How does an antibody take hold of a helical surface crowded with arginine and lysine? These side chains are long, flexible and positively charged, and between them lie patches of hydrocarbon and exposed backbone. That is the problem posed by our target, small ribosomal subunit protein bS20 from Actinomycetes. Every structure and outcome here is a model's prediction, and none comes from an experiment.

Here is the target: MANIKSQKKRVLTNEKRRQRNQAIRSAVRTEIRKFREAVASGDKAAAEAQLRVASRAMDKAVTKGVFHRNNGANKKSKMANAFNKMS

And here is the starting antibody Fv: VH: QVQLQESGAGLVKPSETLSLTCGVAGGSISGYYWSWIRQPPGKGLEWIGEISHTGVTNYNPSLKSRVTISVDTSKSQFSLKLSSVTAADTAVYYCARPGSGGGPLPSPYYWGQGTLVTVSS VL: DIQMTQSPSILSASVGDRVTITCRASQSIDGDLAWYQQKPGKAPTLVIYDADKLQSGVPSRFSGTESGTEFTLTISSLQPDDFATYYCQQSDIKTSTFGQGTKLEIK

Backbone model:
Amino acid sequence: MANIKSQKKRVLTNEKRRQRNQAIRSAVRTEIRKFREAVASGDKAAAEAQLRVASRAMDKAVTKGVFHRNNGANKKSKMANAFNKMS
Amino acid sequence: QVQLQESGAGLVKPSETLSLTCGVAGGSISGYYWSWIRQPPGKGLEWIGEISHTGVTNYNPSLKSRVTISVDTSKSQFSLKLSSVTAADTAVYYCARPGSGGGPLPSPYYWGQGTLVTVSS
Amino acid sequence: DIQMTQSPSILSASVGDRVTITCRASQSIDGDLAWYQQKPGKAPTLVIYDADKLQSGVPSRFSGTESGTEFTLTISSLQPDDFATYYCQQSDIKTSTFGQGTKLEIK
Repeated sequence: MANIKSQKKRVLTNEKRRQRNQAIRSAVRTEIRKFREAVASGDKAAAEAQLRVASRAMDKAVTKGVFHRNNGANKKSKMANAFNKMS
Repeated sequence: QVQLQESGAGLVKPSETLSLTCGVAGGSISGYYWSWIRQPPGKGLEWIGEISHTGVTNYNPSLKSRVTISVDTSKSQFSLKLSSVTAADTAVYYCARPGSGGGPLPSPYYWGQGTLVTVSS
Repeated sequence: DIQMTQSPSILSASVGDRVTITCRASQSIDGDLAWYQQKPGKAPTLVIYDADKLQSGVPSRFSGTESGTEFTLTISSLQPDDFATYYCQQSDIKTSTFGQGTKLEIK
């Protein structure tokens, strides 16, 4: 009865959540890639701006449980170190 | 269309330094990380490291103590030196560049043809 | 360091088969994941980037998926041109690691 209809809705909702989490992961990876591009170009102002954007995106994704907290902290440290090498 | 070509000695004696140069034609050297990747005969690919045109390097931790990658922007070249070589360093060596910003990054997309370097007495 | 373990090492298949090749990361990756095809005597060519995005010019029978630390390359209907060796690669801010490779052979 209503229980079967409710279970079908839950399956569809779970698939949408999986797709949303994959999109969040892909978006964070894109911002990190943009940071690498800015560093490679030698544009320090763009790299600094993108460091903030990518770091913020990672923090939000960690809060949503898409990335593990330790991976987030490690990635931010690696980006900061790469930026500091530009000086 | 960017083109990459590896060059250098094909035979290196044990304990000496392997030295290769990648020439870049048909495009700018600026704005990219330029990579060295190797493949021992019959085996898999191994990432060696990368360099930007401003000299920022990242190295494979297992090779870091023996690897130096450098860039000469005036010649549109970047180079690999691998010190203290052994037979385990015999491989085809590739240089590579990622695609443009809207494309597949940071994954290598443009590859040289590769050059075999043999470490032998 | 993140280790990338590919399986199987060798895969025998026939034209028309659906095949799946797997890469498993030793820990959660936060960088790009790519798949390459390599034919004997040639440099690798990019097939999939960002885990599930098809490189321009690659046939739509190729697809990629990501689930946790497991990544797959699938060829939905194998063609003669697809017999090659396949590698996955993860790329982080500072380092990159290839899988050991999967040789896809004609049965």

Numbering runs sequentially along each chain. Binder residues carry the tag VH or VL, and untagged residues belong to the target. The starting design is our initial running best, and each candidate is built on, and compared with, the running best of the moment.

For the VL Q27R candidate, predicted binding is about the same. The glutamine in CDR-L1 only brushes Asn71, and the arginine finds no lasting partner, so there seems little to lose or gain. We keep the glutamine.

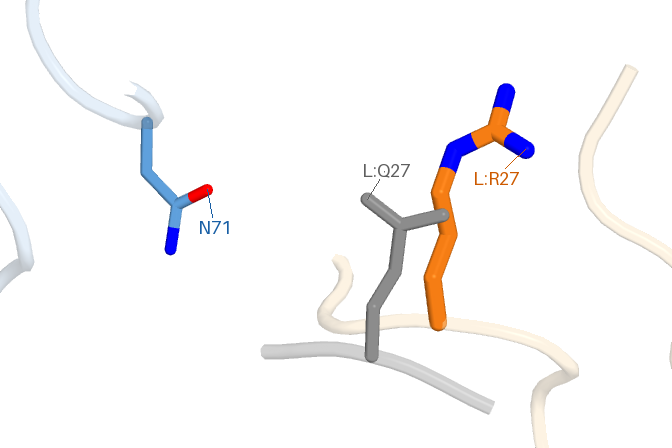
VL Q27R near Asn71, with the old side chain in gray, the new one in orange and the target in blue. Here and below, any dashes link polar atoms that lie close in one sampled model; the text counts only contacts that most of the models share.

With VL D50Y, the binder is predicted to hold the target less firmly. The aspartate in CDR-L2 hydrogen-bonds to Ser26, and a bulky ring may be unable to do that job. The candidate has no reliable pose, however, so this remains a guess. The aspartate stays.

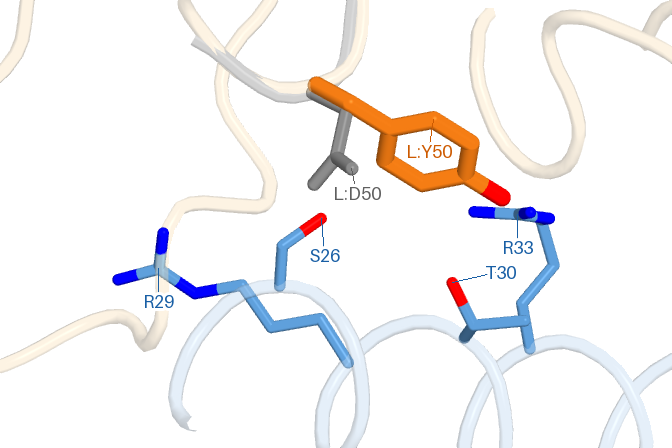
VL D50Y laid onto the earlier design's pose, with Ser26, Arg29, Thr30 and Arg33.

VL D92S: a worse binder, by prediction. This CDR-L3 aspartate forms a salt bridge with Lys78, while its backbone hydrogen-bonds to Arg36. Serine gives up the charge, but the model cannot place this candidate with confidence, so the cause is uncertain. We drop the edit.

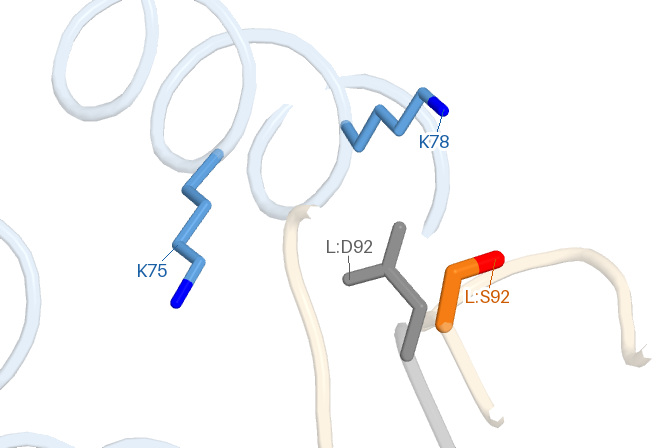
VL D92S with Lys75 and Lys78.

All told, the VH Y33W candidate is predicted to bind far more strongly. The tyrosine in CDR-H1 rests against Arg36 and Ala40. Tryptophan keeps those contacts, reaches Val39 and hydrogen-bonds to the backbone of Arg36. Its broader ring and its NH group plausibly suit a stretch of helix offering both small nonpolar side chains and a carbonyl. Elsewhere, VL Glu66 gains contact with Gln22, while VL Asp32 loses its salt bridge to Arg33 and VL Asp92 its backbone bond to Arg36. This becomes the running best.

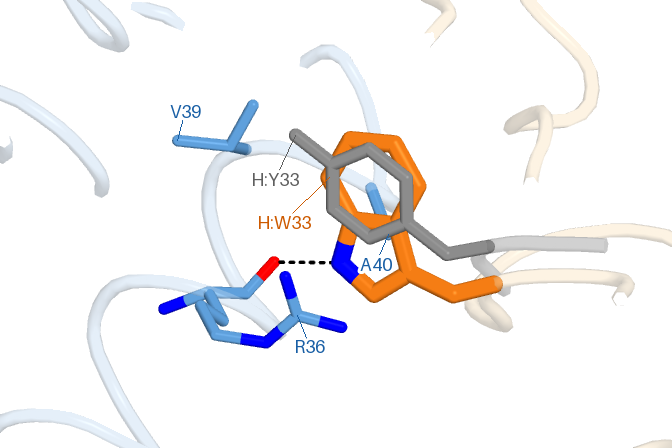
VH Y33W with Arg36, Val39 and Ala40.

The effect of VL I93M on computed binding is a reduction. The isoleucine in CDR-L3 nestles among Ile32, Lys75, Lys78 and Met79, with its backbone hydrogen-bonded to Arg36. Methionine lies against Phe35, Arg36, Lys78 and Met79, but gives up Ile32, Lys75 and that bond. Being hydrophobic is apparently not enough, and we keep isoleucine.

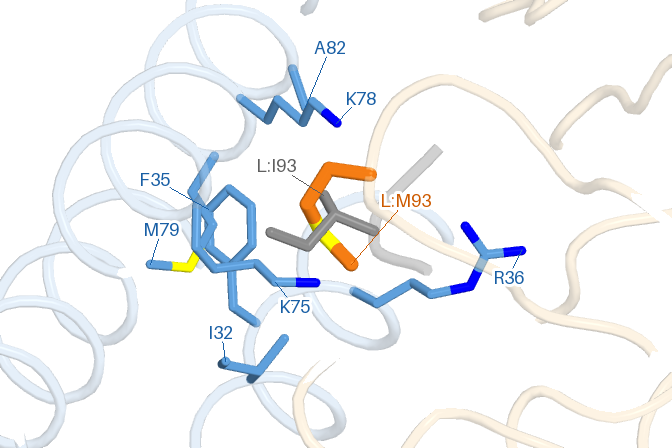
VL I93M with Ile32, Phe35, Arg36, Lys75, Lys78 and Met79.

VH H53L is expected to make the binder far inferior to the running best. The histidine in CDR-H2 hydrogen-bonds to the backbone of Ala40 and leans on Ser41. Leucine, with no polar group, merely grazes Ala40. The backbone bond from VH Thr57 to Lys85 also goes, although VL Ser28 gains a bond to Ni71's side of the site, at Asn71 itself. The lost polar anchoring probably explains the fall, and histidine stays.

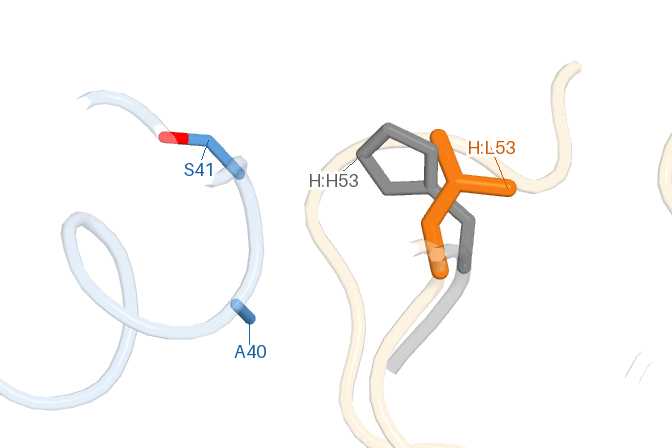
VH H53L with Ala40 and Ser41.

For the VL D92Y candidate, the modelled interface is far worse. Tyrosine cannot reproduce the aspartate's salt bridge to Lys78, but without a trustworthy pose we cannot separate charge from shape. The edit is set aside.

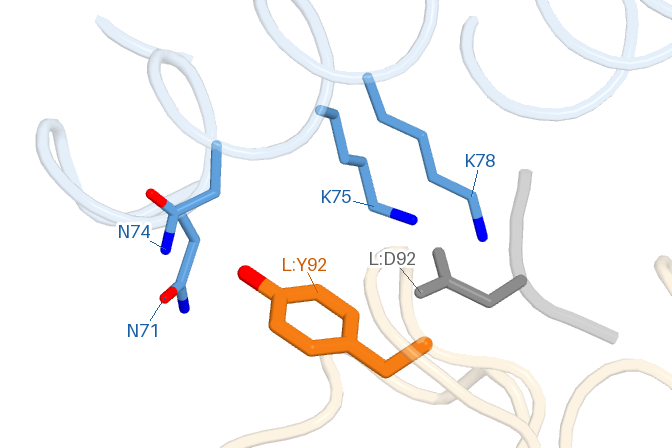
VL D92Y with Asn71, Asn74, Lys75 and Lys78.

With VL I93Y, the predicted hold on the target is much less firm. Tyrosine touches only Arg36, losing the backbone bond to it and the packing against Ile32, Lys75, Lys78 and Met79. The rigid, polar-tipped ring seems a poor match for this patch, so isoleucine remains.

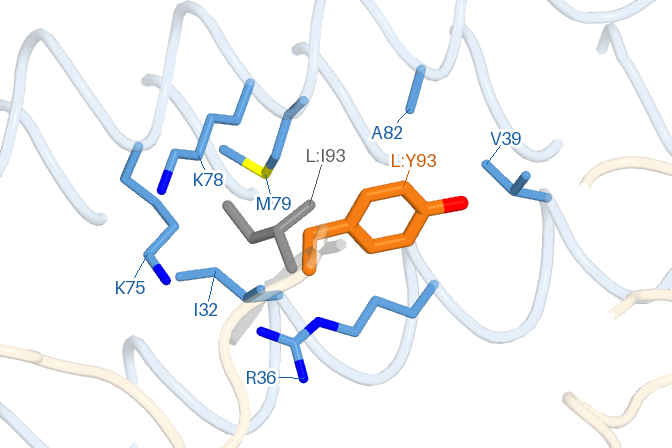
VL I93Y with Ile32, Arg36, Lys75, Lys78 and Met79.

VH W33D: a far worse binder in the model. No dependable pose emerges, but aspartate has neither the ring that covers Arg36, Val39 and Ala40 nor its hydrogen-bond donor. A negative charge near an arginine appears to be no substitute. We keep tryptophan.

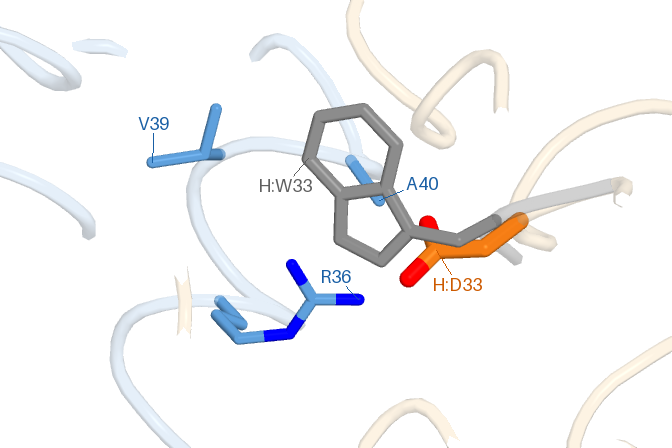
VH W33D laid onto the earlier design's pose, with Arg36, Val39 and Ala40.

On balance, the VL D30E candidate is predicted to bind no differently. The aspartate in CDR-L1 sits against Ile32 and Lys75. The longer glutamate leaves Ile32, reaches Met58 and Phe67, hydrogen-bonds to Asn71 and forms a salt bridge with Lys75. The contacts do not explain why this brings no gain, and the edit is not kept.

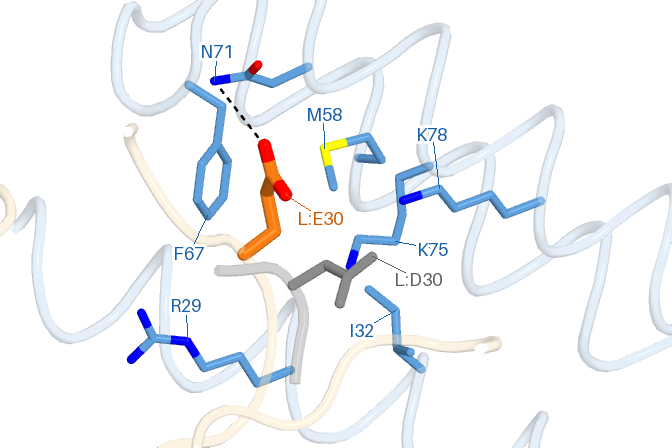
VL D30E with Ile32, Met58, Phe67, Asn71 and Lys75.

The effect of VL K94D on predicted binding, judged against the running best, is an improvement. The lysine in CDR-L3 hardly reaches Lys78 and Asn81, and it brings positive charge to an already positive surface. Aspartate settles against Lys78 in a salt bridge, although VH Pro106 loses contact with Arg33 and VL Glu66 with Gln22. Either new attraction or relief of repulsion could be responsible. We carry this edit forward.

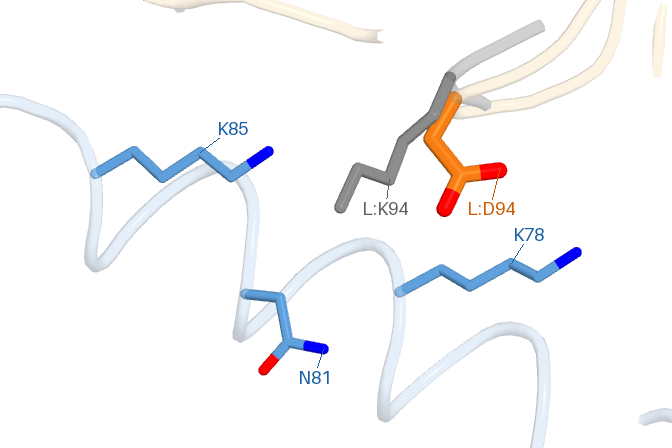
VL K94D with Lys78, Asn81 and Lys85.

In computed binding, VL I93W leaves the binder inferior to the running best. Tryptophan retains the backbone bond to Arg36 and touches Ile32, Phe35, Arg36, Lys78, Met79 and Ala82, but loses Lys75. Such broad contact does not readily explain a decline, though the ring may simply be too bulky. Isoleucine stays.

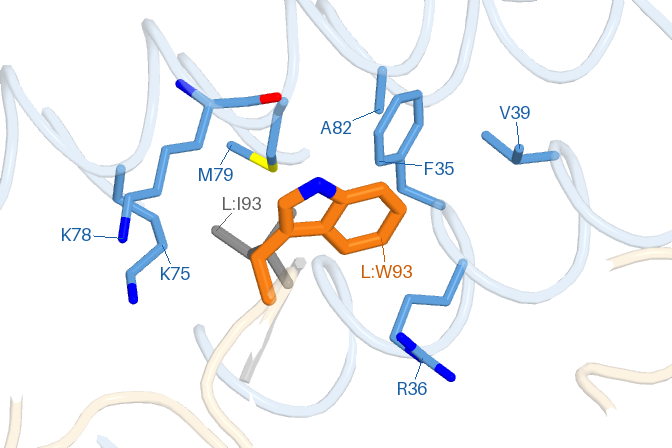
VL I93W with Phe35, Arg36, Lys75, Lys78, Met79 and Ala82.

For the VH P106R candidate, the interface is predicted to bind much as before. The proline in CDR-H3 just skims Arg36. Arginine lies against that residue but brings like charges together, so the effects may cancel. We retain proline.

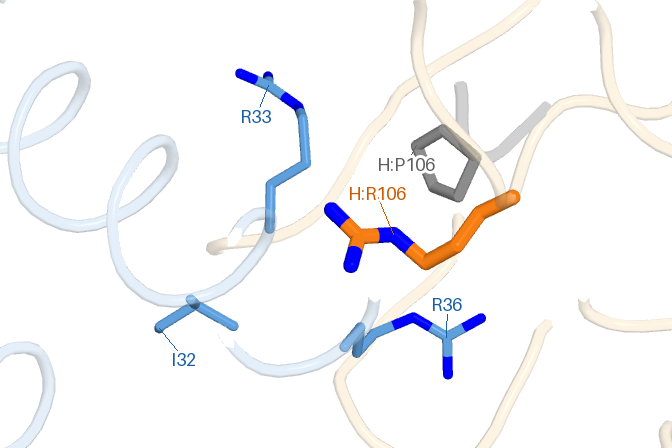
VH P106R with Ile32, Arg33 and Arg36.

With VL D94S, the binder is expected to hold the target about as firmly. Serine loses the salt bridge and scarcely meets Lys78, while VH Leu105 gains contact with Arg33. This suggests that the earlier gain at this position owes more to removing lysine than to forming the bridge. The running best keeps its aspartate.

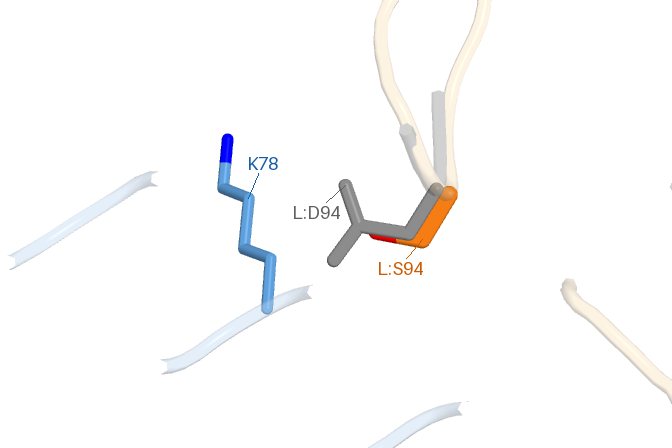
VL D94S with Lys78.

VL D92W: no real change in predicted binding. The aspartate now bridges both Lys75 and Lys78, whereas tryptophan only rests on Lys75. The contacts do not explain why this is tolerated when serine and tyrosine are not. Perhaps VL Asp94, absent from those candidates, now supplies enough local negative charge. We stay with aspartate.

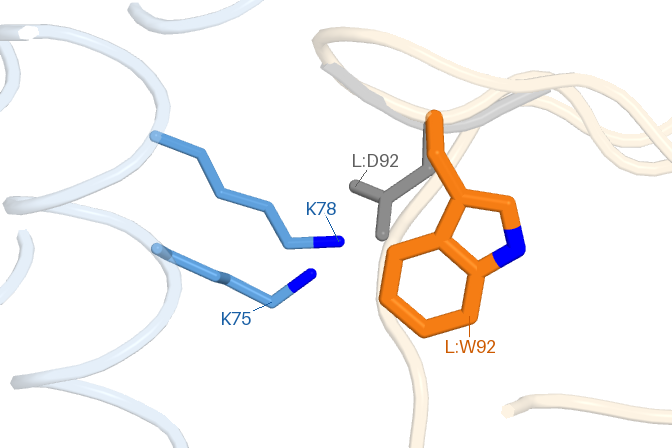
VL D92W with Lys75 and Lys78.

All told, the VH S52T candidate binds more strongly in the model. The serine in CDR-H2 is only just within reach of Ala40, while threonine, with its extra methyl group, fits against it. The backbone of VH Gly31 also gains a hydrogen bond to the backbone of Ala40, and VH Leu105 meets Arg33. Filling a small gap may help seat the neighboring loops. This becomes the running best.

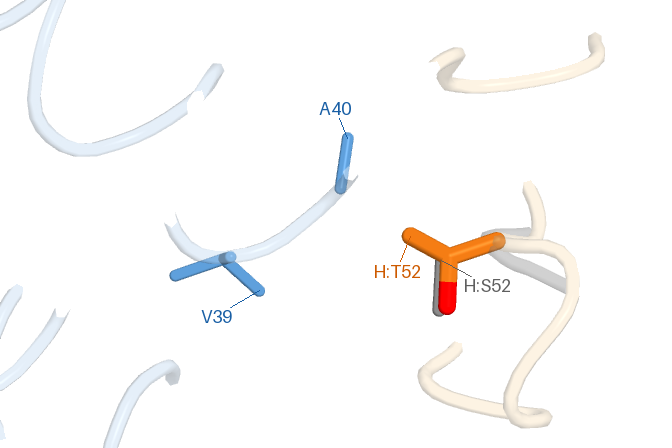
VH S52T with Val39 and Ala40.

The effect of VH L105S on predicted binding is neutral. The leucine in CDR-H3 lies against Arg33, and serine makes no persistent contact, so that packing seems to contribute little. Leucine is retained.

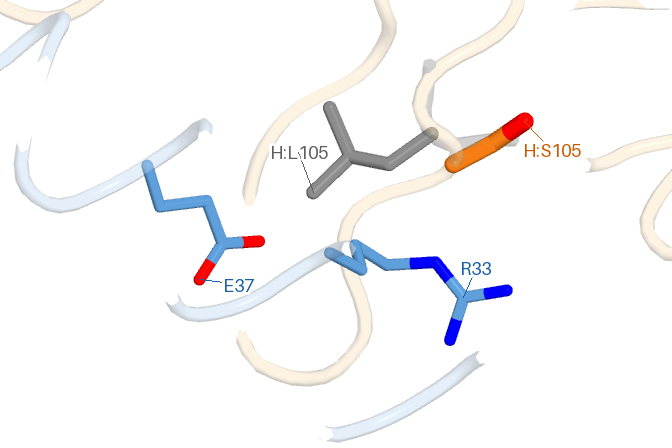
VH L105S with Arg33 and Glu37.

The best design overall therefore carries VH Y33W, VH S52T and VL K94D. It is predicted to bind far better than the start, and its interface is modelled with confidence.

Here is its sequence: VH: QVQLQESGAGLVKPSETLSLTCGVAGGSISGYWWSWIRQPPGKGLEWIGEITHTGVTNYNPSLKSRVTISVDTSKSQFSLKLSSVTAADTAVYYCARPGSGGGPLPSPYYWGQGTLVTVSS VL: DIQMTQSPSILSASVGDRVTITCRASQSIDGDLAWYQQKPGKAPTLVIYDADKLQSGVPSRFSGTESGTEFTLTISSLQPDDFATYYCQQSDIDTSTFGQGTKLEIK

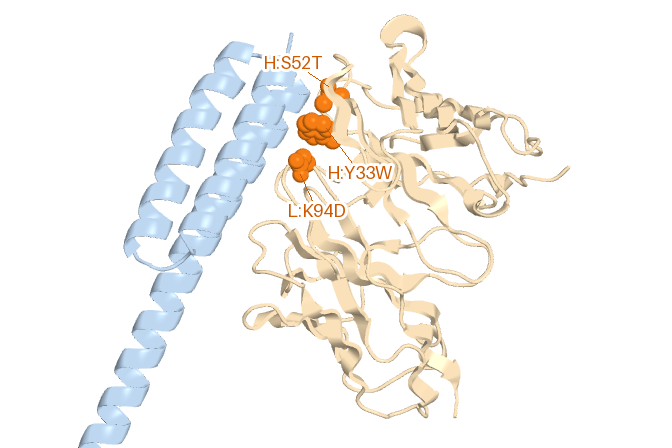
The whole final complex, with the target in pale blue, the binder in pale orange and the side chains that differ from the start as orange spheres.

So what does this target want? Around Arg36, Val39 and Ala40, the predictions favor close packing together with hydrogen bonds to the target's backbone. VH Trp33 supplies a broad ring with a donor, VH His53 a polar ring, and VH Thr52 a small branched side chain. In the patch formed by Ile32, Lys75, Lys78 and Met79, they favor the compact, branched VL Ile93 over longer or aromatic replacements.

Beside Lys75 and Lys78, they favor some negative charge, although no single salt bridge appears indispensable. Aspartate is the safe choice at VL position 92, and either aspartate or serine serves at VL position 94. The tested positions in CDR-L1 and CDR-H3 look more forgiving. The predictions argue against lysine at VL position 94, tyrosine in place of VL Asp50, and giving up the side chains that bond to the backbone of Arg36 and Ala40.